# Mutating a minibinder against an Xre/MbcA/ParS-like antitoxin

The target is an antitoxin Xre/MbcA/ParS-like toxin-binding domain-containing protein from *Andreprevotia lacus*, possibly just one domain of it.

Target sequence: MNLAENSAAELASMQAQARQSVFADGDWLSTAQVAKFAGLGASSRQAQRWKRAGRLFAVRSKGRDYFPAYGLDAQHDHRPLPALAEVLRLLAGNKTAWQVAIWFSSANSFLGGKRPKDLLATAPDHVIAAAEDELVGPVHG

Its site spans helices (Thr31, Ala32, Arg45, Gln48, Arg49, Arg52), strands (Arg60, Arg64, Asp65, Tyr66) and loops (Ser30, Ala42, Ser43, Lys62, Gly63).

The starting design is a 75-residue helical minibinder: MEELEKAVKLLIEYGLDNEPNKEILKYIVKLGYVDKAFDIIEKLPFKSPKEREKFLDKFNNRSEEYSEELEEELQ

Structure prediction before any mutation:
Amino acid sequence: MNLAENSAAELASMQAQARQSVFADGDWLSTAQVAKFAGLGASSRQAQRWKRAGRLFAVRSKGRDYFPAYGLDAQHDHRPLPALAEVLRLLAGNKTAWQVAIWFSSANSFLGGKRPKDLLATAPDHVIAAAEDELVGPVHG
Amino acid sequence: MEELEKAVKLLIEYGLDNEPNKEILKYIVKLGYVDKAFDIIEKLPFKSPKEREKFLDKFNNRSEEYSEELEEELQ
């Protein structure tokens, strides 16, 4: 057993634990569940169309796509929150879907230690600003 | 859903790149049975959980492609 193999296994284990923690921490919806919440037939692929349009994102677990409930607007027929599209536009170039999910679930210093997922509906401009801050390189000054 | 289960077994046995199976999957997409087919795949035996996961990943990607094609045809 060599150090490089041990380090790779440790990183894989930490990534799996982070994904499991994120997945357990919220409501993650199948394509059919998103359709049901939006008042569509269970066979509807609307969640996938929203994903292709950049209005929603999914993580893939065991071959199936799951969509975050926190990205849906309970006040407007469970359609994607408009701010989510802007955050995805800002982050997707540099983050995988799981990294985006982790970012949303993590305490964020720009947001005063709050999690972006908890503010997306109520303070969307603050979450967008946090995503812009995430893209900024080393701090000037 | 005996007919859907038989269709899914063909997808598994001969693969998603098999030409008749491409048409079978397009039909499953057109009829709106993708999630039901997904549930059947999860119940059927595979050589290993990893092989089921690999098949499901490809099945999901192909279903999305065919769904997009169908939307383009309908305008």
């Amino acid at each position: 057993m060599n150090l490089a193999e041990n380090s790779a296994a440790e990183l894989a284990s930490m990534q799996a634990q982070a994904r499991q923690s994120v997945f357990a921490d919220g409501d993650w919806l199948s394509t059919a569940q998103v359709a049901k919440f939006a008042g569509l037939g269970a066979s509807s692929r609307q969640a996938q169309r929203w994903k292709r349009a950049g209005r929603l994102f999914a993580v893939r677990s065991k071959g199936r796509d799951y969509f975050p409930a926190y990205g849906l607007d309970a006040q407007h027929d469970h359609r994607p929150l408009p701010a989510l599209a802007e955050v995805l536009r800002l982050l997707a170039g540099n983050k995988t879907a799981w990294q985006v999910a982790i970012w949303f679930s993590s305490a964020n210093s720009f947001l005063g230690g709050k999690r972006p997922k908890d503010l997306l509906a109520t303070a969307p401009d603050h979450v967008i600003a946090a995503a812009e801050d995430e893209l900024v390189g080393p701090v000037h000054g | 859903m005996e007919e859907l289960e038989k269709a899914v077994k063909l997808l598994i046995e001969y693969g998603l790149d098999n030409e008749p199976n491409k048409e079978i999957l397009k039909y499953i997409v057109k009829l709106g049975y993708v999630d039901k087919a997904f549930d059947i795949i999860e119940k059927l035996p595979f050589k290993s959980p990893k092989e089921r996961e690999k098949f499901l990943d490809k099945f999901n990607n192909r279903s999305e492609e065919y769904s997009e094609e169908l939307e383009e045809e309908l305008q």

All structures and binding effects here are computed, and only experiments could confirm them. Each variant is built on and compared with the template, the best design so far. The first template has no reliable placement on the target.

## Glutamate 53 to lysine, asparagine 61 to histidine, glutamate 71 to isoleucine

Were the binder to take on these helix 4 mutations, the predicted result would be a loss of binding. Neither design docks convincingly, so contacts cannot explain it. Removing two acids and adding a lysine may be unhelpful against so many arginines.

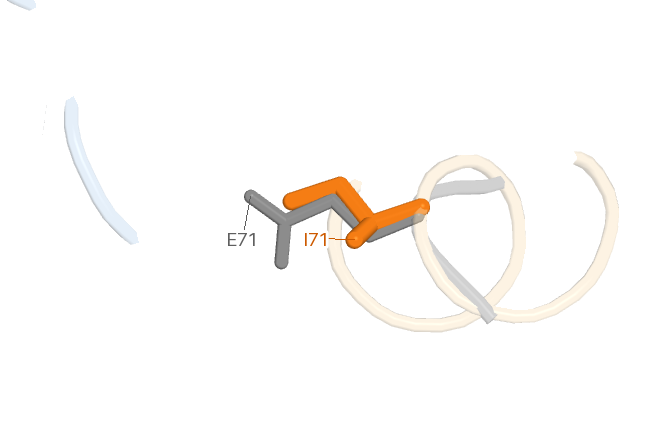
Glutamate 71 to isoleucine, with the old binder laid onto the new pose, the old side chain gray and the new orange; target residues, blue in close-ups, are too distant to appear. Only one of the repeated predictions is pictured each time, with dashes for its possible hydrogen bonds; a bond that most other predictions lack is treated as absent in the text.

## Glutamate 64 to aspartate, glutamate 71 to aspartate, glutamate 73 to leucine

Here is the call for this helix 4 trio: predicted binding is up. A defined pose emerges. The binder's Asp64 forms salt bridges with target Arg45 and Lys51 and rests against Gln48, though it lies near the like-charged Asp65. Binder Asp71 pairs with target Arg49 and Arg52, while Leu73 makes no lasting contact. No mutation can be credited alone, and all three enter the template.

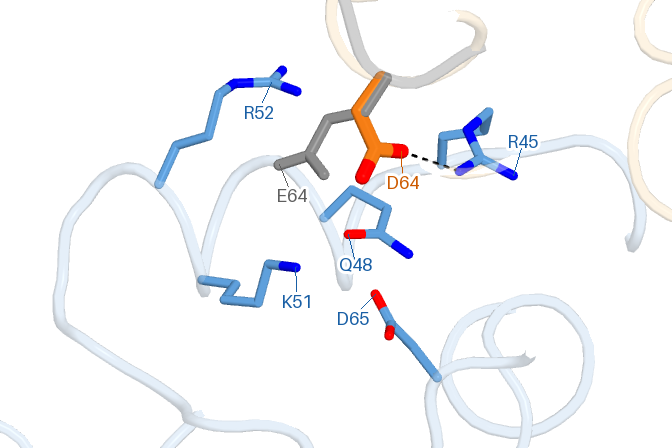
Glutamate 64 to aspartate, with target Arg45, Gln48, Lys51, Arg52 and Asp65.

## Phenylalanine 38 to tyrosine

On the matter of this helix 3 mutation, predicted binding suffers badly. The binder's Phe38 lies against target Gly63 and Arg64, and with tyrosine the pose becomes uncertain. The added hydroxyl may lack room or a hydrogen-bond partner. Phe38 stays.

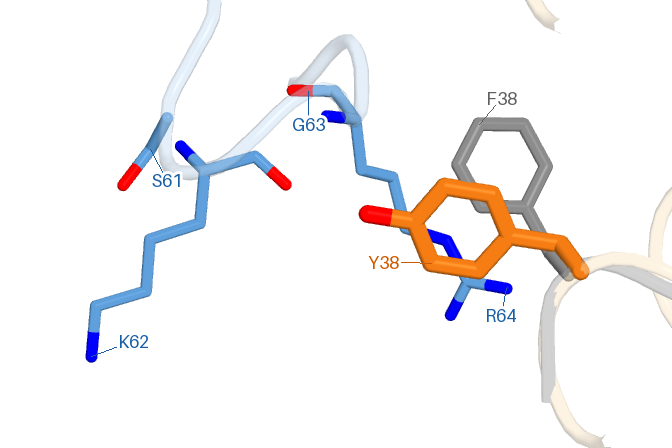
Phenylalanine 38 to tyrosine, laid onto the earlier pose, with target Ser61, Lys62, Gly63 and Arg64.

## Glutamate 42 to tyrosine

Swapped into the template, this helix 3 mutation severely impairs modelled binding. The binder's Glu42 only grazes target Arg64, yet the variant has no dependable pose. A negative charge near that arginine may matter more than the light contact suggests.

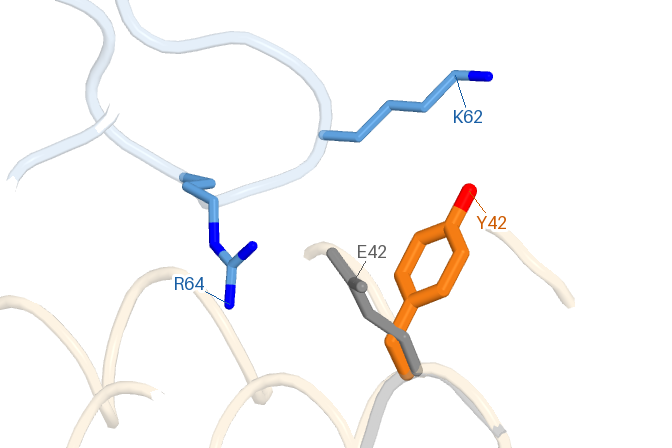
Glutamate 42 to tyrosine, laid onto the earlier pose, with target Lys62 and Arg64.

## Leucine 31 to glutamine, proline 49 to aspartate

Were the binder to adopt this pair, the expected result would be a large improvement in binding. Neither position 31 in helix 2 nor position 49 in helix 4 touches the target consistently, before or after, so their contacts offer no explanation. An effect on the binder's fold or overall charge is possible. Both mutations are carried forward.

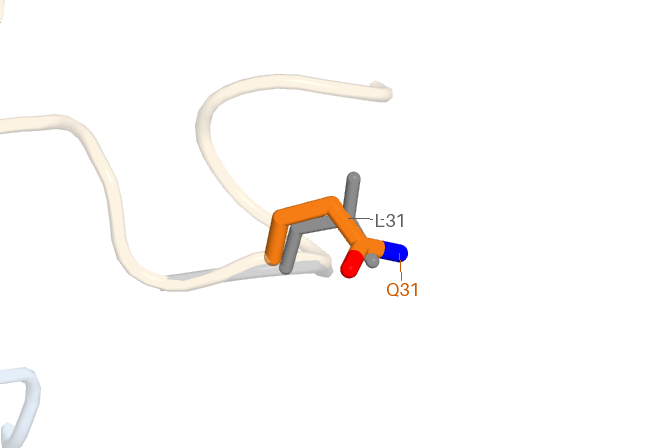
Leucine 31 to glutamine, with no target residue near enough to draw.

## Glutamate 42 to aspartate

The call for this mutation: predicted binding is sharply down. In the current template, Glu42 forms a salt bridge with target Arg64, and aspartate keeps it. However, the binder's Asp35 loses both its salt bridge and its backbone hydrogen bond to that arginine. The shorter side chain may draw Arg64 away from its other partner, suggesting that position 42 needs reach as well as charge.

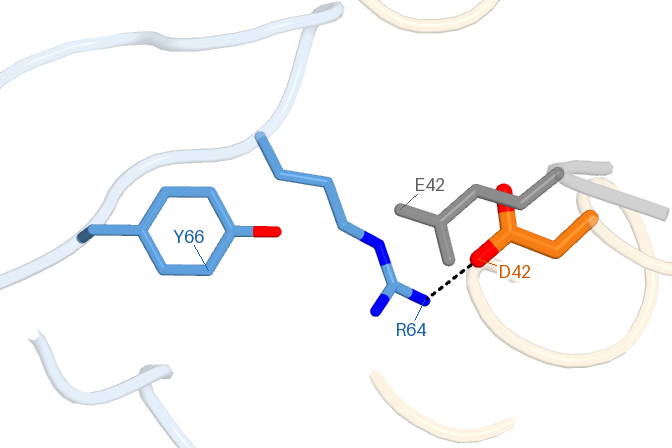
Glutamate 42 to aspartate, with target Arg64 and Tyr66.

## Aspartate 64 to glutamate

With this return to the starting residue, modelled binding improves. In the template, binder Asp64 pairs with target Arg45 but sits close to Asp65. Glutamate bridges both Arg45 and Arg52, packs against Gln48 and no longer shows that like-charge approach. Its extra methylene probably places the charge better, outweighing a lost hydrogen bond from binder Asp35 to the backbone of target Ala32. Glu64 joins the template.

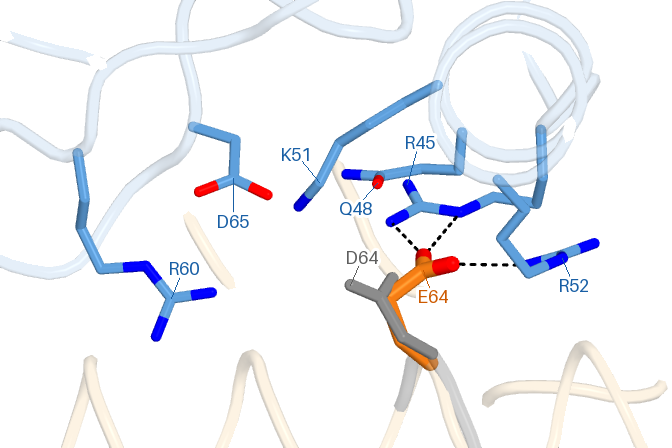
Aspartate 64 to glutamate, with target Arg45, Gln48, Arg52 and Asp65 among the surrounding residues.

## Valine 34 to leucine

Placed in the template, this helix 3 mutation greatly weakens predicted binding. Both side chains lean on target Arg45, but with leucine the binder's Asp35 loses its salt bridge to Arg45 and its packing against Ala32. The extra bulk plausibly displaces this neighbouring acid, so the damage appears beside the mutated position.

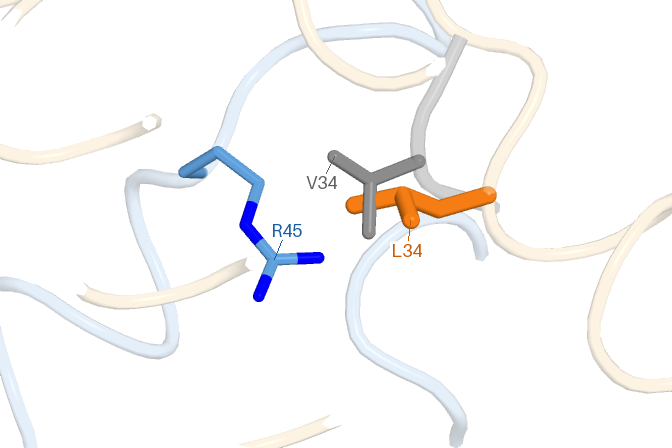
Valine 34 to leucine, with target Arg45.

## Phenylalanine 38 to aspartate, asparagine 60 to tyrosine, asparagine 61 to glutamate

Were the binder to take on all three, a major loss of binding would be expected. In the template, Phe38 packs against target Arg64. On helix 4, Asn60 lies against target Arg60 and hydrogen-bonds to the Gly63 backbone, while Asn61 hydrogen-bonds to Arg60. The variant cannot be placed reliably. The blame cannot be divided, but adding acids evidently does not guarantee a gain.

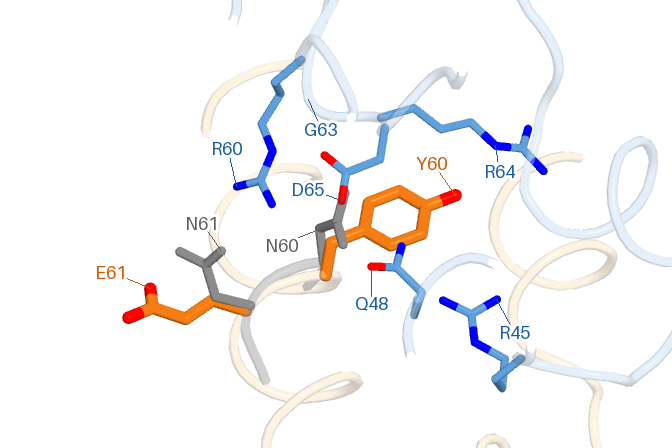
Asparagine 60 to tyrosine and asparagine 61 to glutamate, laid onto the earlier pose, with target residues including Arg60, Gly63, Arg64 and Asp65.

## Glutamate 53 to arginine, glutamate 68 to aspartate

Here the call is that computed binding falls steeply. The binder's Glu53 rests against target Lys62, and its Glu68 against Arg52; after mutation, no clear pose remains. Arginine could repel the lysine, or aspartate could be too short to keep the packing.

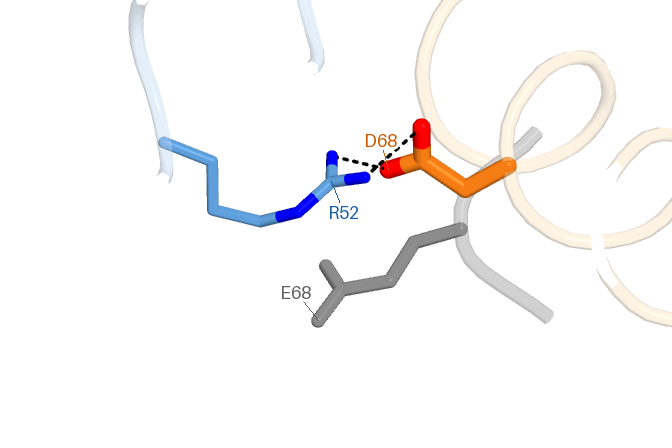
Glutamate 68 to aspartate, with target Arg52.

## Phenylalanine 38 to tyrosine, asparagine 60 to tyrosine, glutamate 64 to valine

As for this combination, predicted binding suffers heavily. The pose becomes unreliable. Valine cannot make Glu64's salt bridges to target Arg45 and Arg52, and the tyrosines alter the binder's contacts around target Gly63 and Arg64. Tyr38 was already damaging alone in an earlier template, so this says little about the other two.

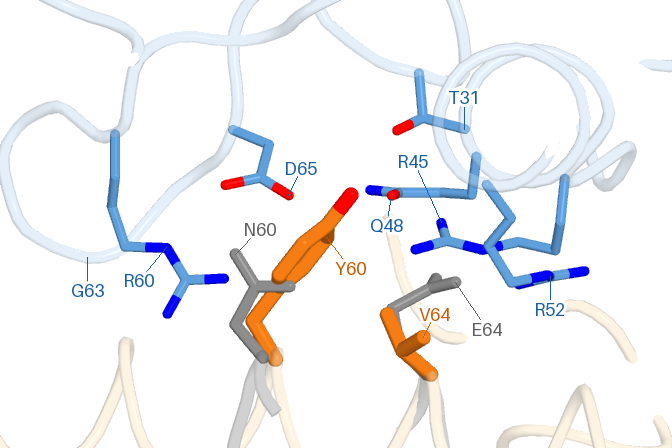
Asparagine 60 to tyrosine and glutamate 64 to valine, laid onto the earlier pose, with target residues including Arg45, Arg52, Arg60 and Gly63.

## Asparagine 60 to arginine

Introduced into the template, this mutation strongly impairs expected binding. The binder's compact, neutral Asn60 fits against target Arg60 while hydrogen-bonding to the Gly63 backbone. Arginine leaves the docking unresolved, probably because it brings both bulk and positive charge to a tight, basic spot.

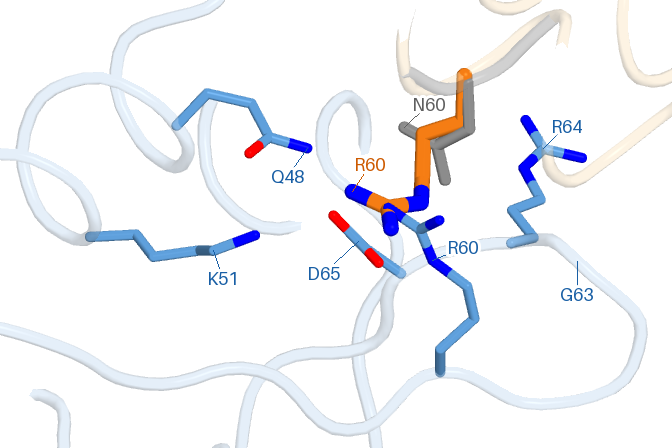
Asparagine 60 to arginine, laid onto the earlier pose, with target residues including Arg60, Gly63, Arg64 and Asp65.

## Phenylalanine 38 to aspartate, leucine 56 to asparagine, aspartate 71 to phenylalanine

Were these mutations made together, the modelled result would be far weaker binding. They remove the binder's hydrophobic packing on target Arg64 (from Phe38) and Gly63 (from Leu56 in helix 4), along with Asp71's salt bridges to Arg49 and Arg52. No trustworthy pose survives, and any of the three could be responsible.

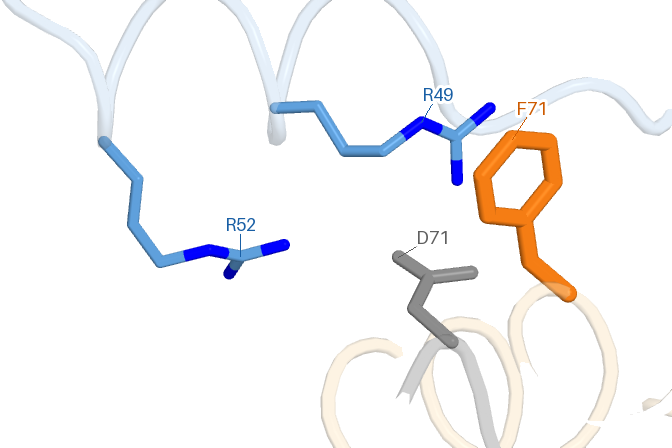
Aspartate 71 to phenylalanine, with target Arg49 and Arg52.

## Glutamate 64 to isoleucine

The call for isoleucine: predicted binding is down by a wide margin. It preserves the packing on target Gln48 but gives up the salt bridges to Arg45 and Arg52. Binder Asp35 also loses its backbone hydrogen bond to target Arg64. Packing alone appears insufficient at this position.

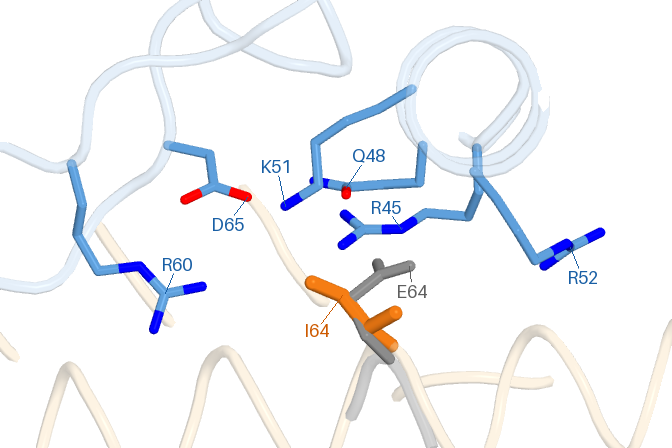
Glutamate 64 to isoleucine, with target residues including Arg45, Gln48 and Arg52.

## Aspartate 35 to glutamate

On the matter of this helix 3 mutation, computed binding improves. Glutamate keeps the aspartate's salt bridges to target Arg45 and Arg64, its backbone hydrogen bond to Arg64 and its packing on Ala32. It also reaches Thr31, and binder Asn60 gains a hydrogen bond to target Arg60. The longer chain seems to fill the site better while serving both arginines. Glu35 enters the template.

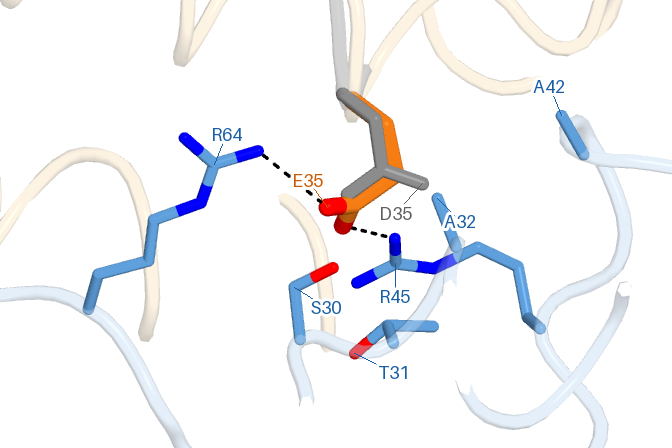
Aspartate 35 to glutamate, with target residues including Thr31, Ala32, Arg45 and Arg64.

## Aspartate 39 to serine, glutamate 42 to leucine, leucine 56 to asparagine

Swapped into the template, these mutations drastically reduce predicted binding. The binder's Asp39 and Glu42, both in helix 3, form salt bridges with target Arg64, and Leu56 covers Gly63. The replacements leave no credible pose. Losing both acids is a plausible cause, though the effect of Asn56 cannot be separated.

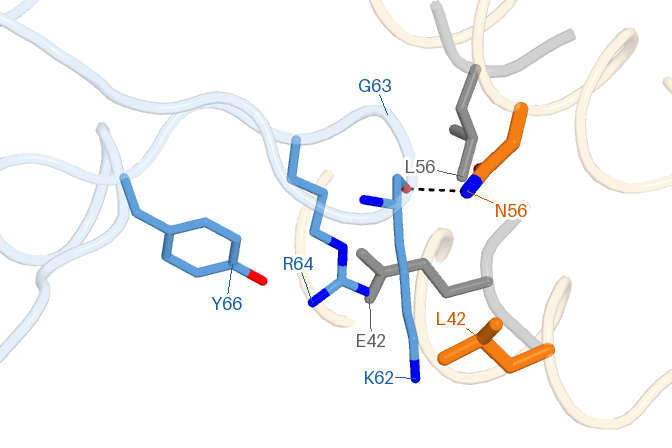
Leucine 56 to asparagine and glutamate 42 to leucine, with target Lys62, Gly63, Arg64 and Tyr66.

## What this target wants from a binder

The best design overall is the variant that introduces Glu35: MEELEKAVKLLIEYGLDNEPNKEILKYIVKQGYVEKAFDIIEKLPFKSDKEREKFLDKFNNRSEEYSEELDELLQ

It differs from the start by Gln31, Glu35, Asp49, Asp71 and Leu73. Its predicted binding is far better, and its interface is modelled with confidence.

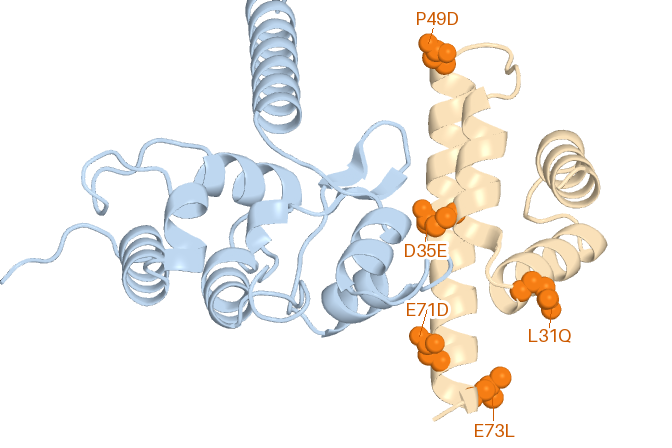
The final complex, with the target pale blue, the binder pale orange and side chains that differ from the start as orange spheres.

The predictions favor acids of the right length along helices 3 and 4, facing the target's arginines. Glutamate outperforms aspartate at binder positions 35, 42 and 64. Glu35 links target Arg45 and Arg64, Glu42 joins Asp39 at Arg64, and Glu64 links Arg45 and Arg52. Binder Asp57 pairs with target Arg60, and Asp71 with Arg49 and Arg52, though neither is tested alone.

Among these charges, the models favor closely fitting neutral residues: Val34 against target Arg45, Phe38 against Arg64, and Asn60 hydrogen-bonding to Arg60, Asp65 and the Gly63 backbone. The binder's Leu56, Asn61, Glu53 and Glu68 add contacts whose individual worth is unresolved.

The predictions argue against extra bulk at binder positions 34 and 38, arginine at 60, and shortening or neutralizing the glutamates at 42 and 64.